Student: The target is bacterial thioredoxin: MKDVTDETFAAEVLQSEIPVVVDFWAPWCGPCRMVAPVLAELATQYEGRVKIVKVNSDENPGVVGDYGIVSIPTLNIYSGGELVKQVIGARPKAAYAQEIEALLSA

The starting binder is a nanobody: QVQLQESGGGLVQPGGSLRLSCAASGFPFGEHLMSWVRQAPGEGREWVSSIRLARGHPYYADSVKGRFTIARDNVKNTLYLLMDSLKSDDTAVYYCARGGNTKTAKSWGQGTQVTVSS

Backbone model:
């Protein structure tokens, strides 16, 4: 999964032509480490239809503050440059896949 | 109905400065990502800068970082673009838009011409 920063967020997420799932994480976050391989699997499964990226919350206070991220892991889902869904906390793969499928069928 | 009106464009020398304004009405100003987009003659639209009006973190294209500043006034429902160190390739019609994506933005102003000419 690609690392996105305060400087690259607009180009990679807001200007994206397909929906983007953003994983807000940090190195100290145990549950974030458990979610990372699940999201990597989903990134492969949905390649070309959904883009899945990660933002290190310790290193990117601009984006974190702008979207009010107060706990991690949090997944923000963007479509057309707009935040359309937020998933707070670690979830099983099926729950993330369900949110992605709902987005794609809308 | 959504209305966006740009102003503040003009003719300026290279190295000069301008401040563009976008007066906005007809939508909840504080909840939207707003953008500046420009179009030079014979070219497609180029994203310049965006800001979420509620929280205020600014985003910039690489071509304008360090030279342009996006700002907002939520009391006046006005978006600004402060342009410094202008170069000839900044010459374009500048539009403000509701939304962060140049391909899906649904509301555009009429544009304001910026010409940087020696």
């Amino acid at each position: 999964m690609k690392d996105v920063t305060d400087e690259t967020f607009a180009a990679e997420v807001l200007q994206s032509e397909i929906p983007v799932v953003v994983d807000f994480w940090a190195p100290w976050c145990g549950p974030c480490r458990m979610v990372a391989p699940v999201l990597a699997e989903l990134a492969t499964q949905y390649e070309g239809r959904v883009k899945i990226v990660k933002v290190n919350s310790d290193e990117n206070p601009g984006v974190v503050g702008d979207y009010g991220i107060v706990s991690i892991p949090t997944l923000n889902i963007y479509s057309g440059g707009e935040l359309v869904k937020q998933v707070i906390g670690a979830r099983p793969k099926a729950a993330y896949a369900q949110e992605i499928e709902a987005l794609l069928s809308a | 109905q959504v209305q966006l009106q740009e102003s503040g464009g003009g003719l300026v020398q290279p190295g000069g400065s301008l401040r563009l304004s976008c007066a906005a009405s007809g939508f909840p100003f504080g909840e939207h990502l707003m953008s500046w987009v420009r179009q030079a003659p014979g070219e497609g639209r180029e994203w310049v800068s965006s800001i979420r009006l509620a929280r205020g973190h600014p985003y910039y294209a690489d071509s304008v970082k360090g030279r342009f500043t996006i700002a907002r006034d939520n009391v006046k429902n006005t978006l600004y673009l402060l342009m410094d160190s202008l170069k000839s390739d900044d010459t374009a019609v500048y539009y403000c838009a509701r939304g962060g994506n140049t391909k899906t933005a649904k509301s555009w102003g009429q544009g304001t011409q910026v010409t940087v000419s020696s």

Where do they meet?

Tutor: The site includes helical target residues F9, A10, L14, Q15, G62, D66 and Y67, loop residues such as E17, G80 and G81, and E82 on a strand. Numbering runs sequentially along each chain, without an antibody scheme. Every complex here is modeled and every outcome predicted, not measured.

Student: The first variant is Y59R+N101S. Binder Y59, in CDR2, rests against target F9, A10 and L14 and hydrogen-bonds to D66. N101, in CDR3, bonds to the target backbone at L14, Q15 and S16. Is predicted binding increased, decreased or unchanged?

Tutor: Decreased, so the start remains the current lead. The variant has no reliable pose. Arginine gives up an aromatic face and serine shortens a polar reach, so either could be responsible.

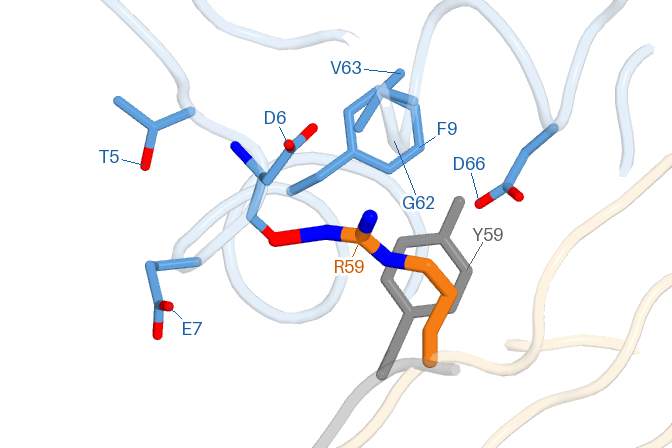
Y59R is shown with the old side chain gray, the new one orange, and target residues including F9, V63 and D66 blue. Here and below, any dashes link polar atoms that lie close in one sampled model; some don't hold up in repeat predictions, and the text doesn't count them.

Student: In L33R+H57F, CDR1's L33 starts against target L14, while CDR2's H57 touches G62 and D66, with a backbone hydrogen bond to D66. Gain, loss or wash?

Tutor: A predicted gain, making this the current lead. R33 still touches target L14 and adds a salt bridge to D66 and a hydrogen bond to Y67. F57 lacks the backbone bond but lies against target D6, G62 and D66. Charge pairing and broader ring contact may both help.

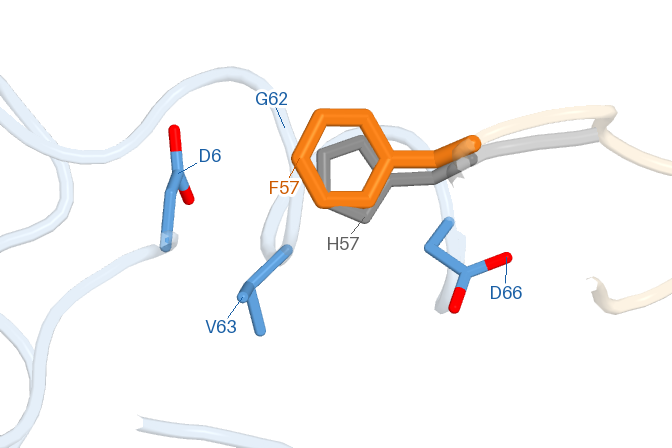
H57F is shown beside target D6, G62, V63 and D66.

Student: R55Y+F57L+Y59R is all CDR2. Each old residue touches target D66, with F57 also meeting D6 and G62, and Y59 meeting F9, A10 and V63. Does it hold on as well?

Tutor: No, it is predicted to hold on far less well, and its placement is uncertain. Removing both rings from the helical surface is a plausible cause.

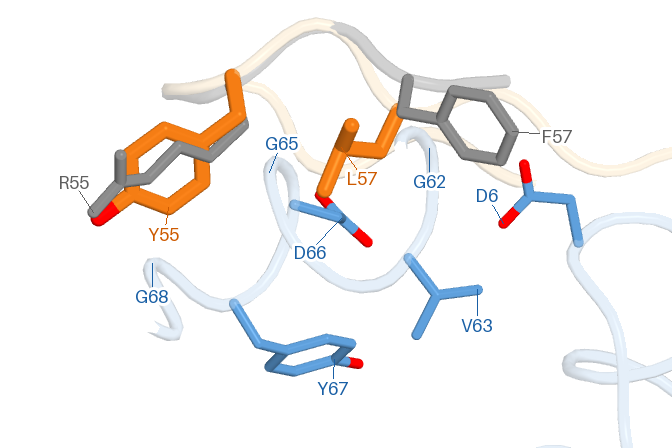
R55Y+F57L is overlaid on the earlier pose near target G62, D66 and Y67.

Student: F57H+T102A replaces that same phenylalanine and CDR3's T102, whose backbone bonds to target Q15. How does predicted affinity change?

Tutor: It probably falls. A102 keeps the backbone bond, but H57 touches only target G62. The lost packing against D6 and D66 may explain it, though neither swap is tested alone.

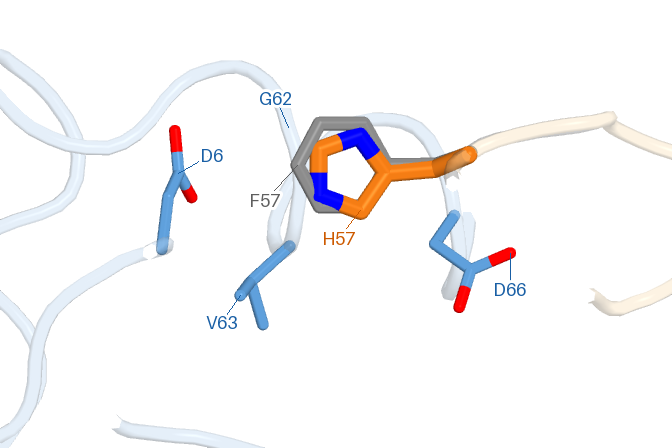
F57H appears with target D6, G62, V63 and D66.

Student: R33P+Y59D+T102R changes R33 and Y59, both bonded to target D66, plus T102 beside target Q15. What's the binding outcome?

Tutor: A large predicted reduction, with no dependable pose. Proline cannot form the salt bridge, and aspartate would bring a negative charge toward target D66, which probably suits that surface poorly.

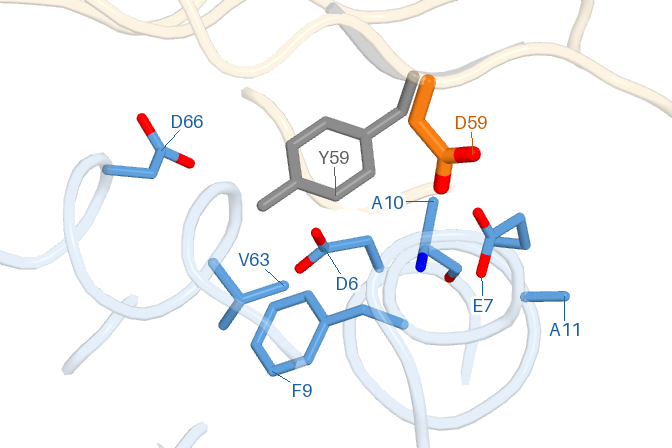
Y59D is overlaid on the earlier pose near target F9, A10 and D66.

Student: Take R33K+T104Q. R33 contacts target L14, D66 and Y67, and CDR3's T104 sits against target G80, bonding to its backbone. How would you classify the effect on binding?

Tutor: Sharply decreased, by prediction, and the new contacts are unresolved. Lysine keeps the charge but lacks arginine's flat, branched hydrogen-bonding group, while glutamine may be too long for threonine's place.

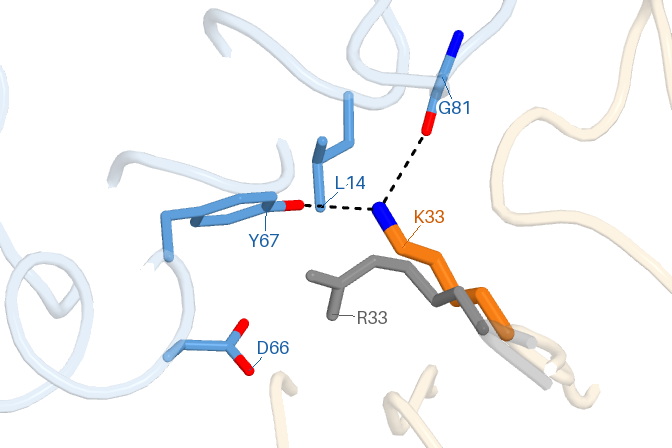
R33K is drawn with target L14, D66, Y67 and G81.

Student: A quick check on R55H+K106R: R55 leans on target D66, and CDR3's K106 only grazes target E82. Gain, loss or wash?

Tutor: A large predicted loss. No trustworthy pose emerges, and those modest original contacts don't explain so big a drop.

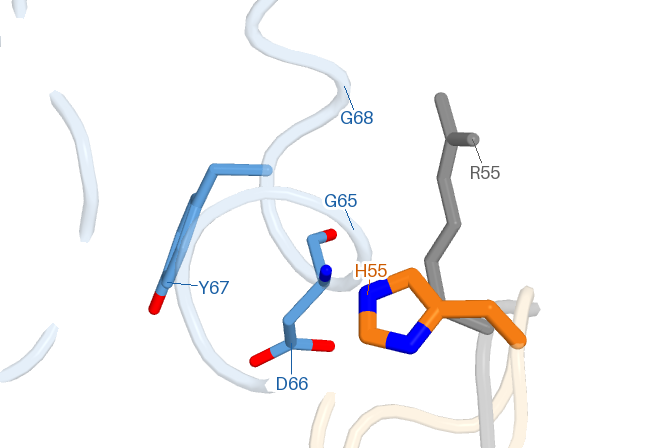
R55H is overlaid on the earlier pose beside target G65, D66, Y67 and G68.

Student: What about R52Y+F57L+T102E? CDR2's R52 brushes target D66 and Y67, F57 covers D6, G62 and D66, and T102 has its backbone bond to Q15. Does the variant hold on as well as before?

Tutor: No, its predicted hold is far weaker, with no clear placement. Losing a positive charge and adding a negative one may be unfavorable at this acidic site, and leucine may not match the ring's packing.

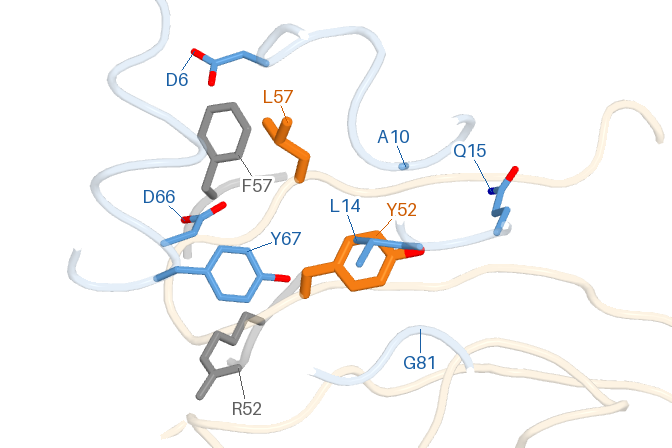
R52Y+F57L is shown with target residues including D6, L14, D66 and Y67.

Student: R33L+N101A removes the arginine paired with target D66 and the asparagine bonded to the target backbone at L14 and S16. What does that do to expected affinity?

Tutor: It probably lowers it a great deal. The pose is uncertain, but neither new side chain can hydrogen-bond, so polar anchors on both sides of the site are presumably lost.

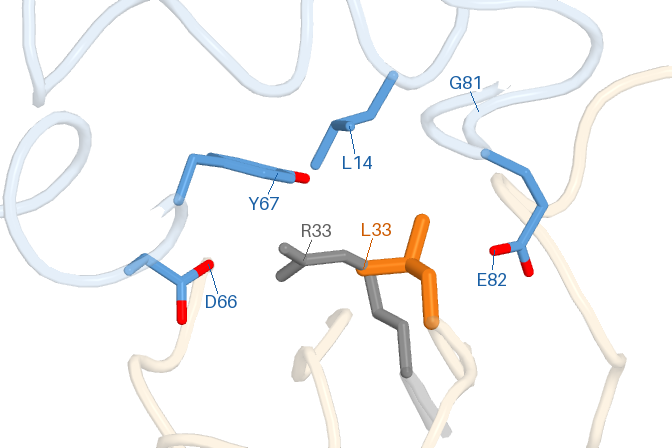
R33L appears near target L14, D66, Y67, G81 and E82.

Student: R33L+T102G pairs the same arginine swap with one at T102, the backbone partner of target Q15. What's the outcome for binding?

Tutor: A large computed reduction. L33 touches target L14 and G81, and G102 hardly reaches Q15. Binder R52 gains a bond to the backbone of target D66, but N101 and T104 lose theirs to target L14 and G80. The missing salt bridge and a looser CDR3 may both contribute.

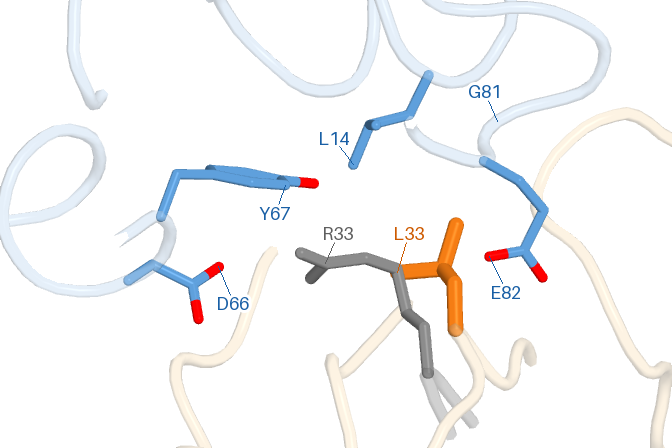
R33L is shown among target L14, D66, Y67, G81 and E82.

Student: In R55T+G100T+T102N, R55 starts against target D66, and CDR3's G100 and T102 both bond through their backbones to target Q15. Increased, decreased or unchanged?

Tutor: Predicted binding is greatly increased, and this becomes the current lead. T100 keeps the Q15 bond and adds one to the backbone of target G81. T55 has no stable contact, and N102 only skims Q15. Binder R52 gains a bond to the backbone of target D66. R33 leaves target L14 and trades its Y67 bond for packing, and F57 leaves target D6. The hydroxyl of T100 is a plausible source of the gain, but the three swaps share the credit.

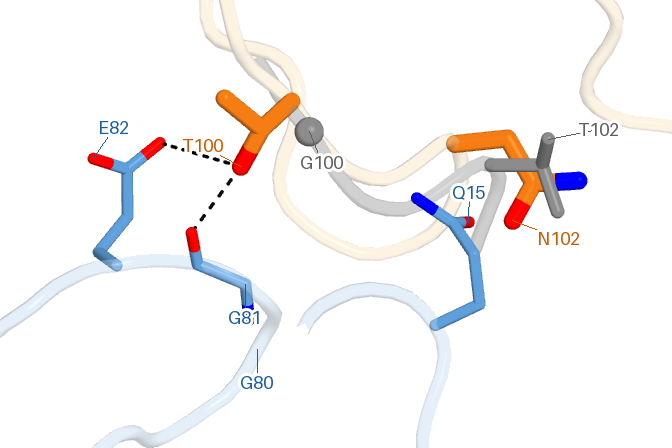
G100T+T102N is drawn beside target Q15, G80, G81 and E82.

Student: Consider F57L+G99Y+K103V. F57 now meets target G62 and D66. In CDR3, G99 lightly touches target E82, and K103 forms a salt bridge with E17. Gain, loss or wash?

Tutor: A large predicted loss, without a settled pose. Valine cannot pair with target E17, tyrosine may crowd glycine's space, and leucine removes a ring. Any of these could matter.

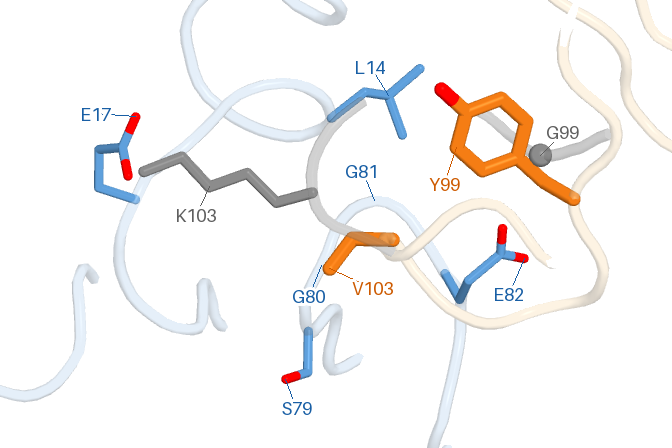
K103V+G99Y is overlaid on the earlier pose near target E17, G80 and E82.

Student: T55R+T104S changes T55, which has no steady partner, and T104, which bonds to the backbone of target G80. Is the hold as good as before?

Tutor: No, it is modeled as far weaker. R55 finds no steady partner either, and S104 moves its bond and packing to target E82. Binder T100 trades its bonds with target Q15 and G81 for contacts with L14 and E82, while N101 leaves target G80. Perhaps the methyl group of T104 helps keep CDR3 aligned, though an effect from R55 cannot be excluded.

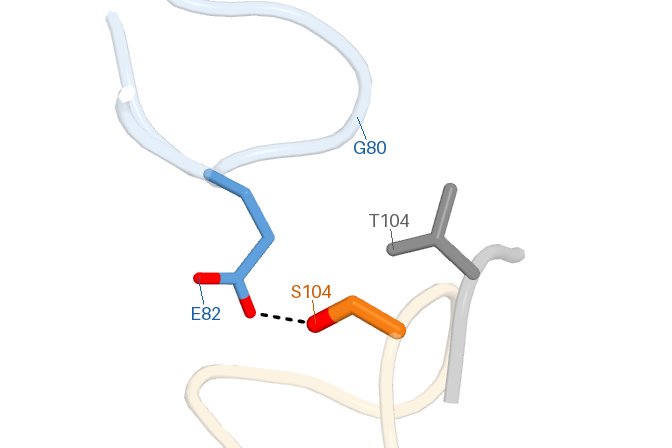
T104S is shown next to target G80 and E82.

Student: With R33L+T100G, R33 starts on target D66 and Y67, and T100 spans target Q15 and G81. How does modeled affinity respond?

Tutor: It probably drops steeply. L33 touches target L14 and G81 and makes a backbone bond to E82, while G100 keeps only the Q15 bond. Binder R52 and T55 gain contacts with target D66, but Y59 stops packing there and K65 loses its bond to target E7. The new contacts apparently cannot replace the salt bridge and the G81 bond.

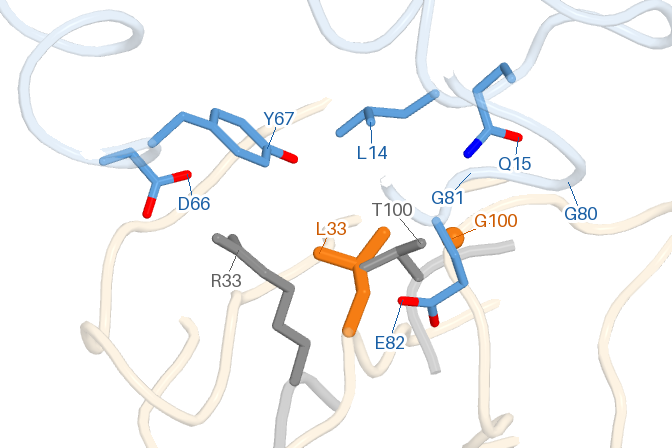
T100G+R33L appears with target residues including Q15, D66 and G81.

Student: R33L+T100G+N101A makes those two swaps and also replaces N101, which bonds to the backbone of target L14 and touches G80. What's the binding outcome?

Tutor: A large predicted reduction against the current lead, with no reliable geometry. The first two swaps already fare badly together, so alanine's share is unclear.

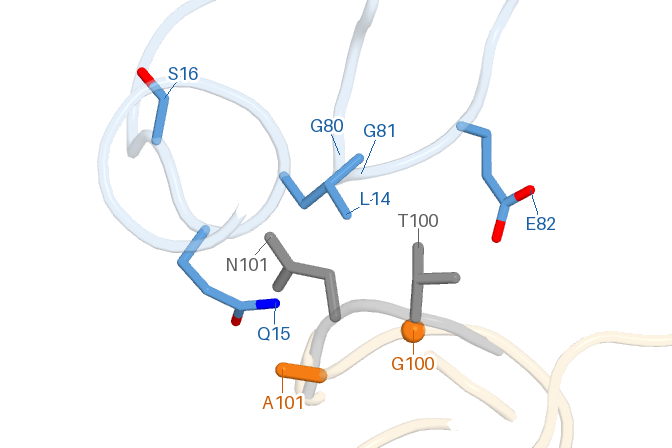
N101A+T100G is overlaid on the earlier pose near target L14, Q15, G80 and G81.

Student: R33L+F57I+T100G alters R33 on target D66 and Y67, F57 on G62 and D66, and T100 on Q15 and G81. Is binding increased, decreased or unchanged?

Tutor: Greatly decreased in the prediction, and no contacts can be assigned with confidence. Branched isoleucine may fit the helix less well than a flat ring, but the other two swaps could suffice.

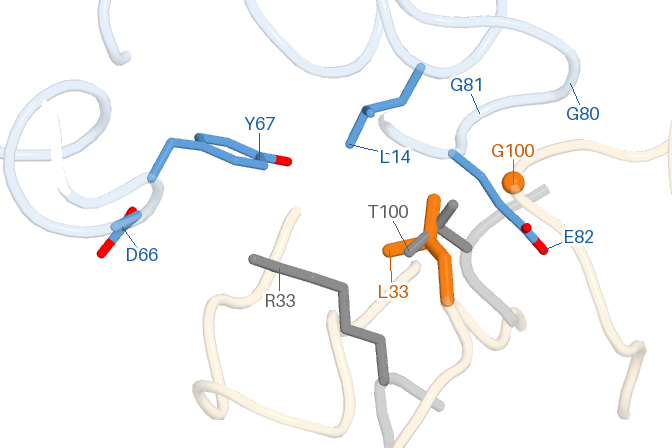
T100G+R33L is drawn with target residues including L14, D66, Y67 and G81.

Student: Which design ranks highest overall?

Tutor: The one carrying L33R+R55T+H57F+G100T+T102N, predicted to bind far better than the start, with a confidently modeled interface: QVQLQESGGGLVQPGGSLRLSCAASGFPFGEHRMSWVRQAPGEGREWVSSIRLATGFPYYADSVKGRFTIARDNVKNTLYLLMDSLKSDDTAVYYCARGTNNKTAKSWGQGTQVTVSS

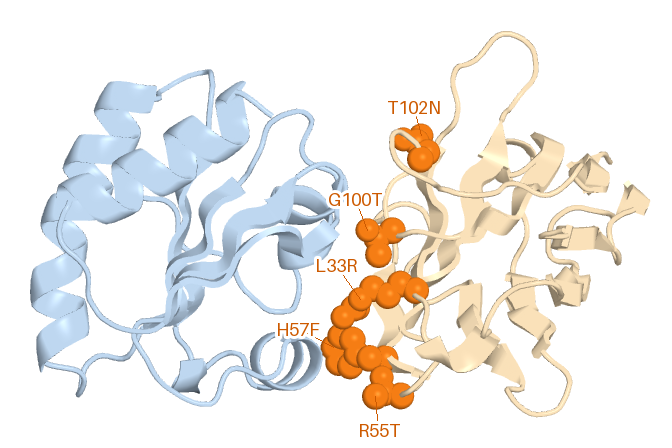
The whole final complex shows the target in pale blue and the binder in pale orange, with side chains that differ from the start as orange spheres.

Student: So what does this target want from a binder?

Tutor: The predictions favor surrounding target D66 with positive charge and aromatic rings. Binder R33 and R52 form salt bridges to it, F57 lies over target G62 and D66, and Y59 bonds to D66 while covering F9, A10 and L14. From the binder's framework, W47 adds packing against target A10 and Q15, and K65 bonds to the backbone of E7.

In CDR3, they favor compact polar side chains that reach the target's backbone: T100 to G81, N101 to L14 and T104 to G80. Binder K103 supplies a positive partner for target E17. Binder positions 55 and 102 make little direct contact.

They disfavor variants that replace R33, F57 or Y59, add acidic side chains near the site, or disturb those CDR3 bonds, including variants with mild-looking swaps such as R33K or T104S. Since every variant combines swaps, each preference at a single position remains an inference.